The starting design was a 76-residue helical minibinder modelled against the regulatory protein TenI from Clostridia, whose sequence here may represent a single domain.

Target sequence: MFKLICVTARDLCQEDFLQRIEKLACSRVDEIILREKDLDETAYRALADKVLPLCRRGGVPCTLHTYPRAAENLGLNRLHMPLPLLMEQPELRSEFDVLGTSVHSLEQARSAQELGVDYVTAGHIFPTDCKKGLPPRGPQWLREICRAFNGPVYAIGGIDEGNILSVRQAGASGACIMSGLMACEDVRAKVTALRASAGIDG

Starting design: FNLRLYLALTPEERARFRAMARALRALQREGRASDEEVKQFYEGFARTGGDLDRFARRFVAYLRRRFGVDASPLLR

All structures and outcomes described here were computed, and none was measured.

The binder's N-terminal residue, F1, lay against target P90, E91 and S94. In its first helix, L3 touched target R93 and L115, and Y6 touched R93 and S94. Its second helix placed F17 on target S94 and R14 near the like-charged target R93. Further along that helix, binder R18 formed a salt bridge with target D97, R25 with E91 and E95, and R29 with E72, while R22 hydrogen-bonded to the target backbone. From the third helix, binder Y42 hydrogen-bonded to target E95.

Each round tested a mutation in the working design, meaning the best design up to that point.

## Round 1: Y6L

The binder was modified through Y6L, and its predicted affinity for the target fell. Y6, in the first helix, had rested against target R93 and S94, whereas the variant could not be placed reliably. Leucine is hydrophobic but lacks the flat ring that can lie along an arginine side chain, which may explain the loss. The starting design was retained.

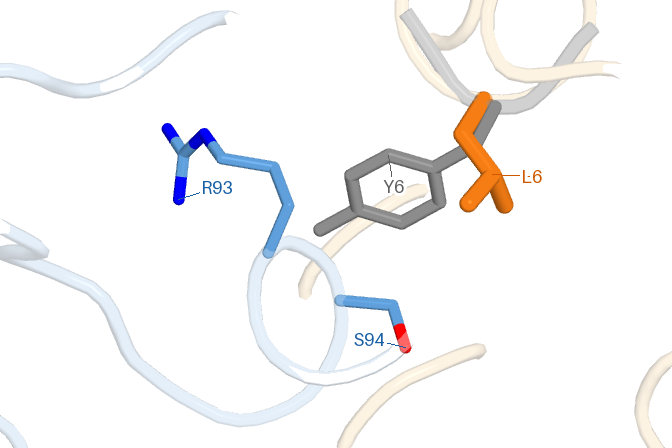
Y6L laid onto the earlier design's pose, with the old side chain in gray, the new one in orange and target R93 and S94 in blue. Here and below, any dashes link polar atoms that lie close in one sampled model; the description keeps to bonds found in a majority of the models.

## Round 2: F1W

Of the working design and the F1W variant, the better predicted binder was the working design. The N-terminal F1 had covered target P90, E91 and S94, but with tryptophan the binding position became uncertain. Aromatic rings generally sit well on proline, so the larger indole may simply have fitted this spot poorly.

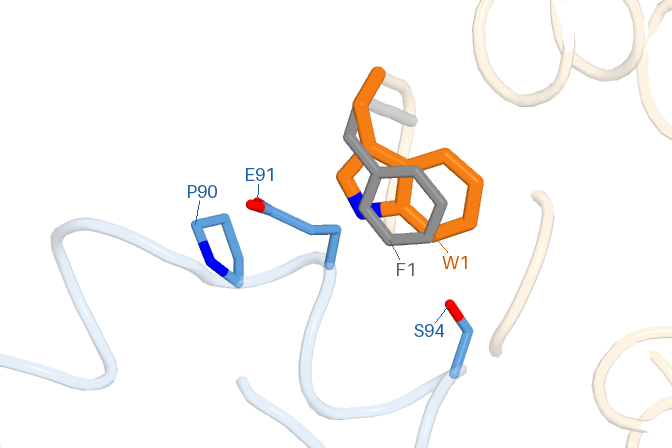
F1W beside target P90, E91 and S94.

## Round 3: V69I

V69I likely gave a far better binder than the working design. Neither valine nor isoleucine at this binder loop position made a lasting contact with the target. Elsewhere, binder R22 gained a hydrogen bond to target N77, and binder R25 came to rest against target E72. The extra methylene may have adjusted the binder's own packing, although the contacts did not establish this. V69I was carried forward.

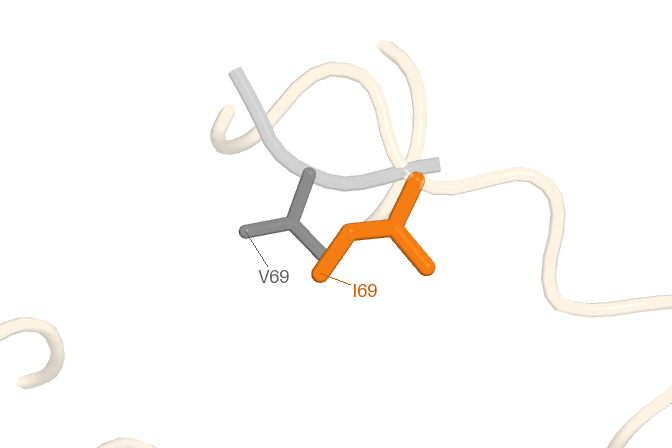
V69I, with no target residue close enough to be drawn.

## Round 4: F1M

With the F1M mutation, the binder's modelled affinity declined. In the working design, F1 touched target P90 and E91; methionine kept the contact with E91 but lost P90. A flexible, narrow side chain probably covered the proline less well than a phenyl ring. Because tryptophan had also fared worse, the position appeared sensitive to shape as well as hydrophobicity. F1 was kept.

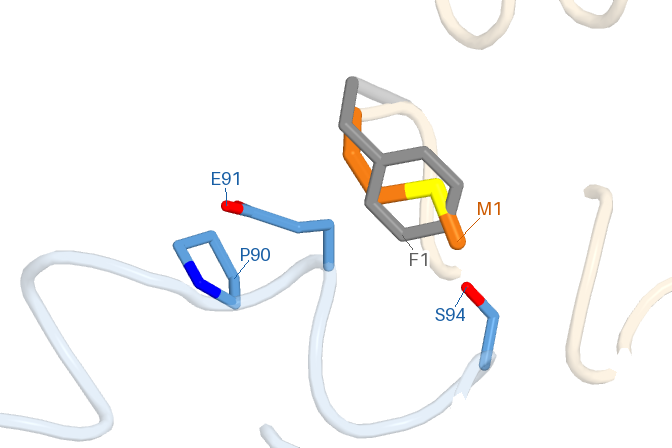
F1M near target P90, E91 and S94.

## Round 5: L7V

Between the working design and the L7V variant, the prediction favored the working design by a wide margin. L7, in the binder's first helix, now lay against target R93 and G116, while the valine variant had no dependable placement. Valine is shorter and less favorable in helices. It may have failed to reach the surface at G116, where the absence of a side chain allows a close approach.

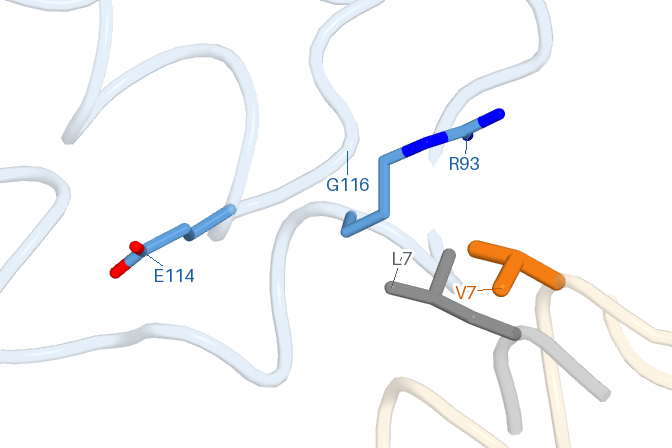
L7V near target R93, E114 and G116.

## Round 6: L7E

L7E likely produced a far poorer binder than the working design. Glutamate could in principle pair with target R93, but no credible complex emerged to replace leucine's contacts with R93 and G116. A charge was probably costly at this close-fitting spot, particularly with target E114 nearby. Together with round 5, this suggested a need for both nonpolar character and sufficient reach, and L7 stayed.

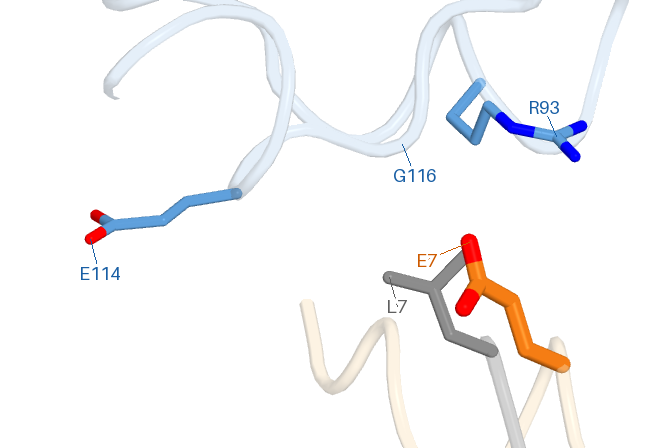
L7E near target R93, E114 and G116.

## Round 7: R18P

R18P was introduced into the binder, and its predicted affinity dropped sharply. R18 had run along target S94, E95, F96 and D97, forming a salt bridge with D97. The variant's position on the target was unresolved. Proline removes the positive charge and also disrupts backbone hydrogen bonding, so the lost salt bridge could not be separated from possible damage to the binder's second helix. The mutation was discarded.

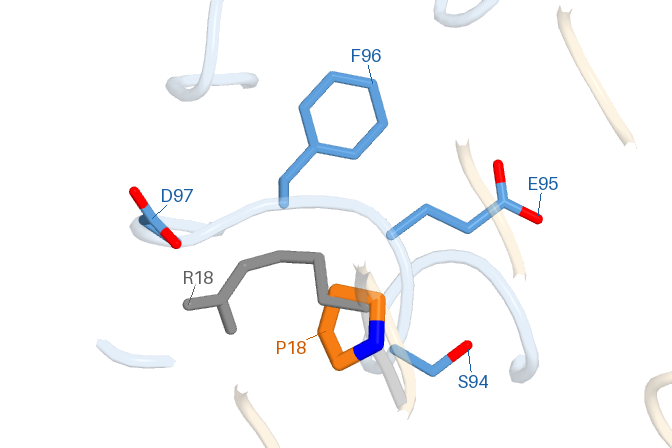
R18P laid onto the earlier design's pose, with target S94, E95, F96 and D97.

## Round 8: Y42V

Of the working design and the Y42V variant, the working design was expected to bind much better. From the binder's third helix, Y42 had leaned on target E91 and hydrogen-bonded to E95. The variant could not be docked with any certainty. Valine has neither the ring's reach nor the hydroxyl that can donate a hydrogen bond to a carboxylate, and either loss may have mattered.

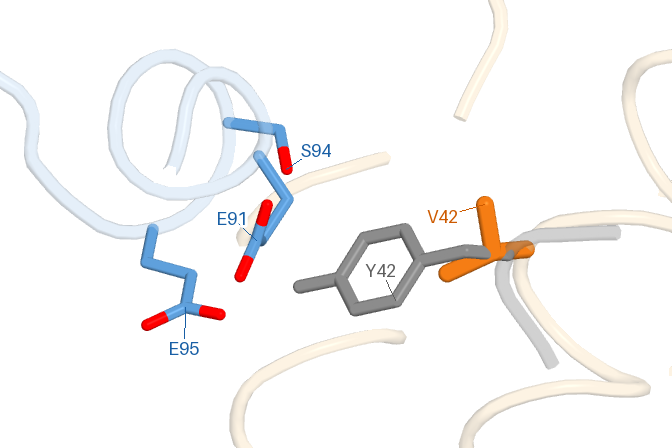
Y42V near target E91, S94 and E95.

## Round 9: R25E

R25E likely made a far weaker binder than the working design. Binder R25 had touched target R69, E72 and E95 and formed salt bridges with E91 and E95. No reliable arrangement was found after the charge reversal. Although it removed a like-charge pairing with target R69, it presumably set a carboxylate against a cluster of target glutamates. R25 was retained.

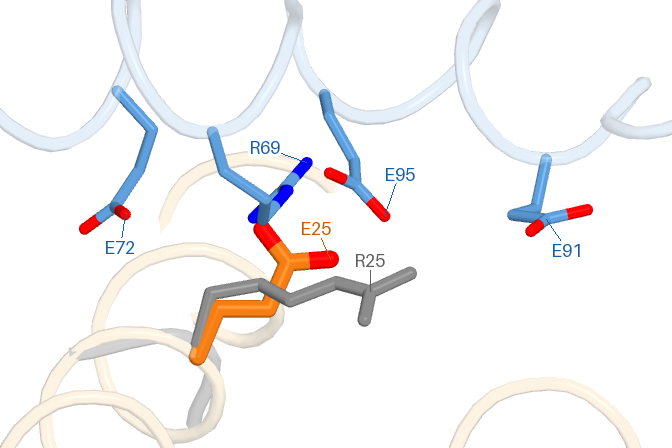
R25E laid onto the earlier design's pose, with target R69, E72, E91 and E95.

## Round 10: R22L

Through R22L, the binder's predicted affinity for the target rose. R22, in the second helix, had contacted target E72 and E95 and hydrogen-bonded to N77 and to the backbone of L76 and E95. Leucine only grazed E72 and E95, so the contacts did not account for the gain. One possibility is that the arginine's hydrogen bonds did not repay the cost of immobilizing it and stripping away its water. R22L joined V69I in the working design.

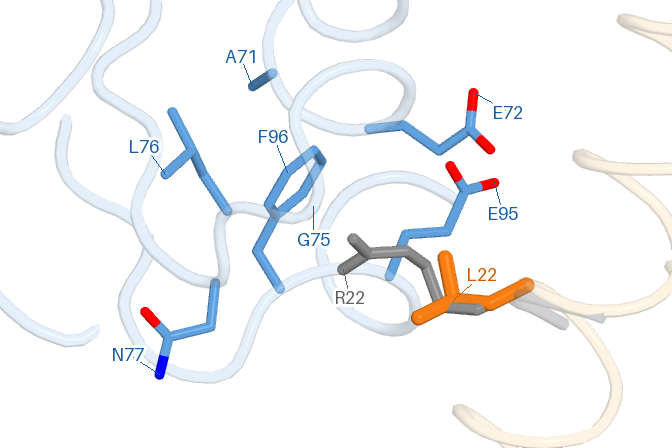
R22L with surrounding target residues, including E72, L76, N77 and E95.

## Round 11: L3F

When the working design and the L3F variant were compared, the working design was by far the better predicted binder. L3, in the first helix, had nestled against target R93 and L115, but the variant lacked a well-defined position. Phenylalanine preserves hydrophobicity, so its larger, rigid ring was probably a poor match for the space that leucine occupied.

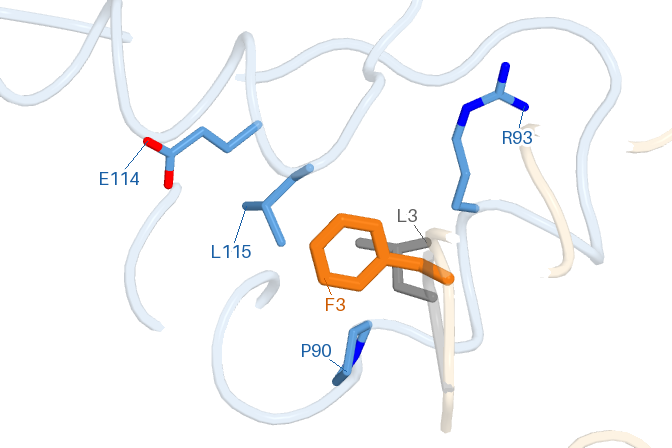
L3F near target P90, R93, E114 and L115.

## Round 12: R25Y

R25Y likely yielded a much poorer binder than the working design. Tyrosine offers bulk and a hydrogen-bond donor, but cannot reproduce arginine's salt bridges to target E91 and E95, and the modelled complex was unreliable. Since a neutral and an acidic replacement had both fared badly, the long, positively charged side chain itself appeared important. R25 again stayed.

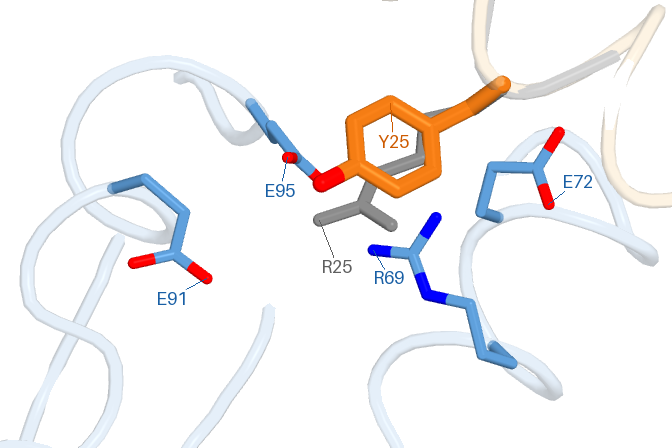
R25Y laid onto the earlier design's pose, with target R69, E72, E91 and E95.

## Round 13: R29M

The binder was altered by R29M, and its computed affinity fell steeply. R29, late in the second helix, had formed a salt bridge with target E72 and rested on N73. The variant could not be positioned with confidence. Methionine keeps a long, flexible chain without the charge, which pointed to the salt bridge as the probable missing element. The working design was unchanged.

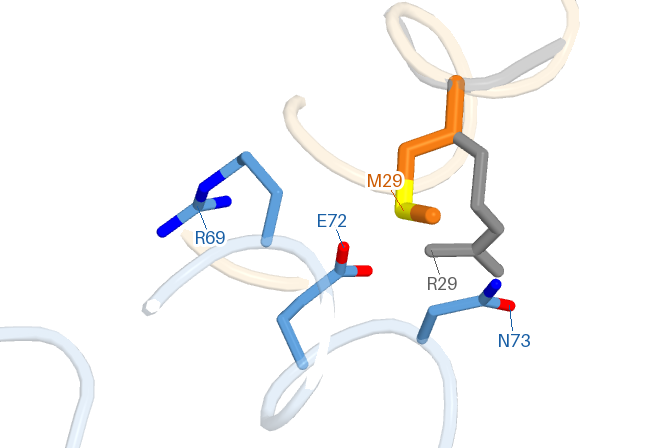
R29M laid onto the earlier design's pose, with target R69, E72 and N73.

## Round 14: Y6N

Of the working design and the Y6N variant, the former was predicted to bind far better. Binder Y6 still lay on target R93 and S94, whereas the asparagine variant found no convincing placement. Asparagine is small, polar and a weak helix former. Neither it nor the leucine of round 1 had replaced tyrosine successfully, consistent with a need for a broad aromatic surface.

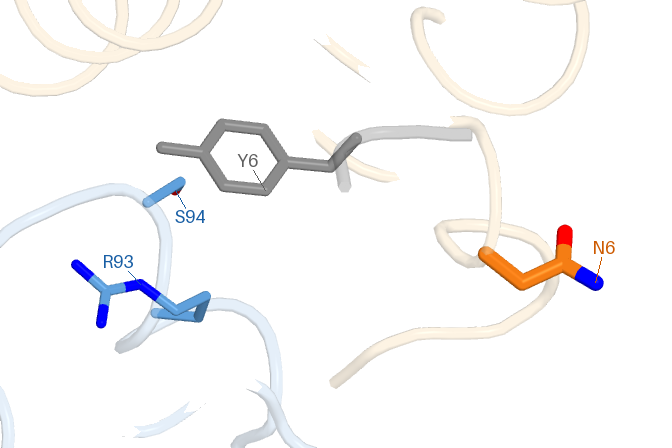
Y6N laid onto the earlier design's pose, with target R93 and S94.

## Round 15: R58E

R58E likely gave a better binder than the working design. The position lay in the binder's fourth helix, and neither side chain engaged the target consistently, leaving the gain unexplained by contacts. Reversing a charge in this arginine-rich binder may have eased repulsion within its own fold. R58E was carried forward.

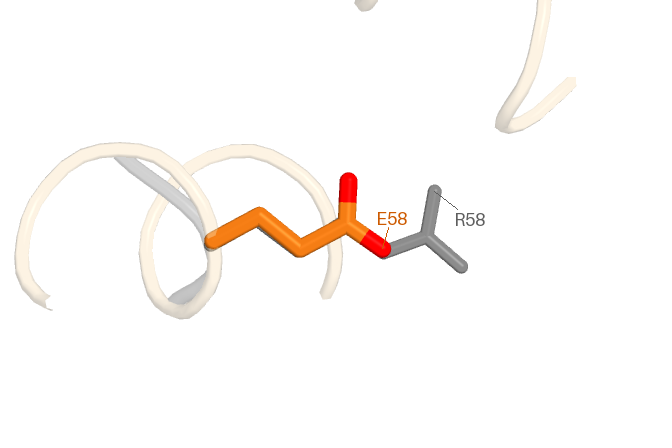
R58E, with no target residue near enough to be drawn.

## Round 16: F1P

With F1P in the binder, predicted affinity decreased greatly. F1 had covered target P90 and E91, while proline maintained no contact with the target, probably because its compact ring could not reach that surface. As with tryptophan and methionine, the substitution was not kept.

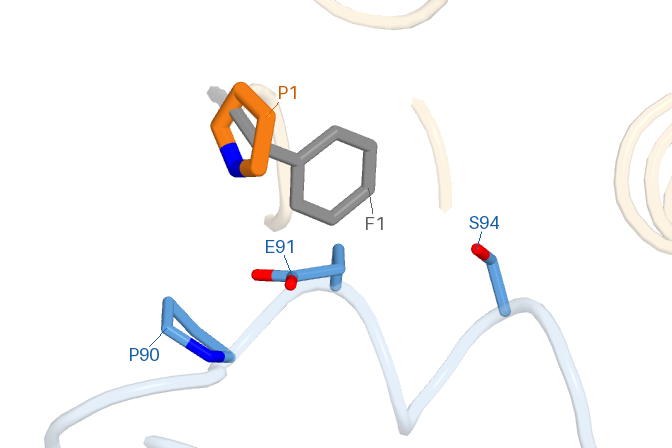
F1P near target P90, E91 and S94.

## The final design

The best design overall combined V69I, R22L and R58E. It was predicted to bind far better than the starting design, and its interface was modelled with confidence.

Final design: FNLRLYLALTPEERARFRAMALALRALQREGRASDEEVKQFYEGFARTGGDLDRFAREFVAYLRRRFGIDASPLLR

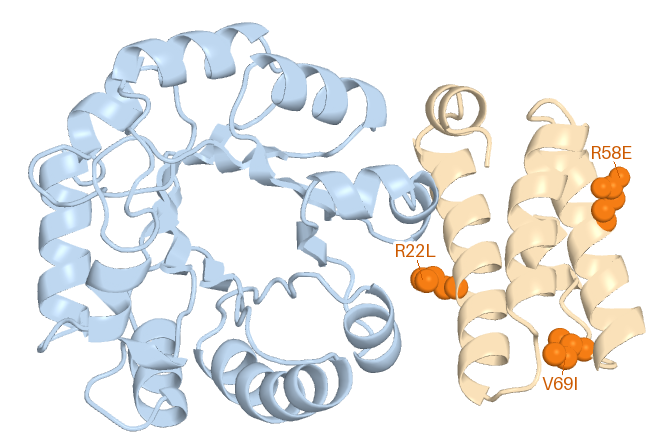
The final complex, with the target in pale blue, the binder in pale orange and the side chains that differ from the start as orange spheres.

## What the predictions favored

On one side of the interface, the predictions favored closely fitted hydrophobic and aromatic binder residues. These were phenylalanine at position 1 over target P90 and E91, leucine at 3 against R93 and L115, tyrosine at 6 on R93 and S94, and leucine at 7 against R93 and G116. Binder F17 also touched target S94 but was never varied.

Facing the target's acidic residues, they favored arginine at binder position 18 for D97, at 25 for E91 and E95, and at 29 for E72, together with tyrosine at 42 to hydrogen-bond to E95. The evidence at 18 was the least specific, since only proline was tried. At binder position 22, where arginine made hydrogen bonds but no salt bridge, leucine was preferred. Isoleucine at 69 and glutamate at 58 helped without touching the target.

The predictions argued against enlarging binder F1 or L3, shrinking F1, Y6, L7 or Y42, placing an acid at position 7, putting proline in the second helix, and removing the positive charge at 25 or 29.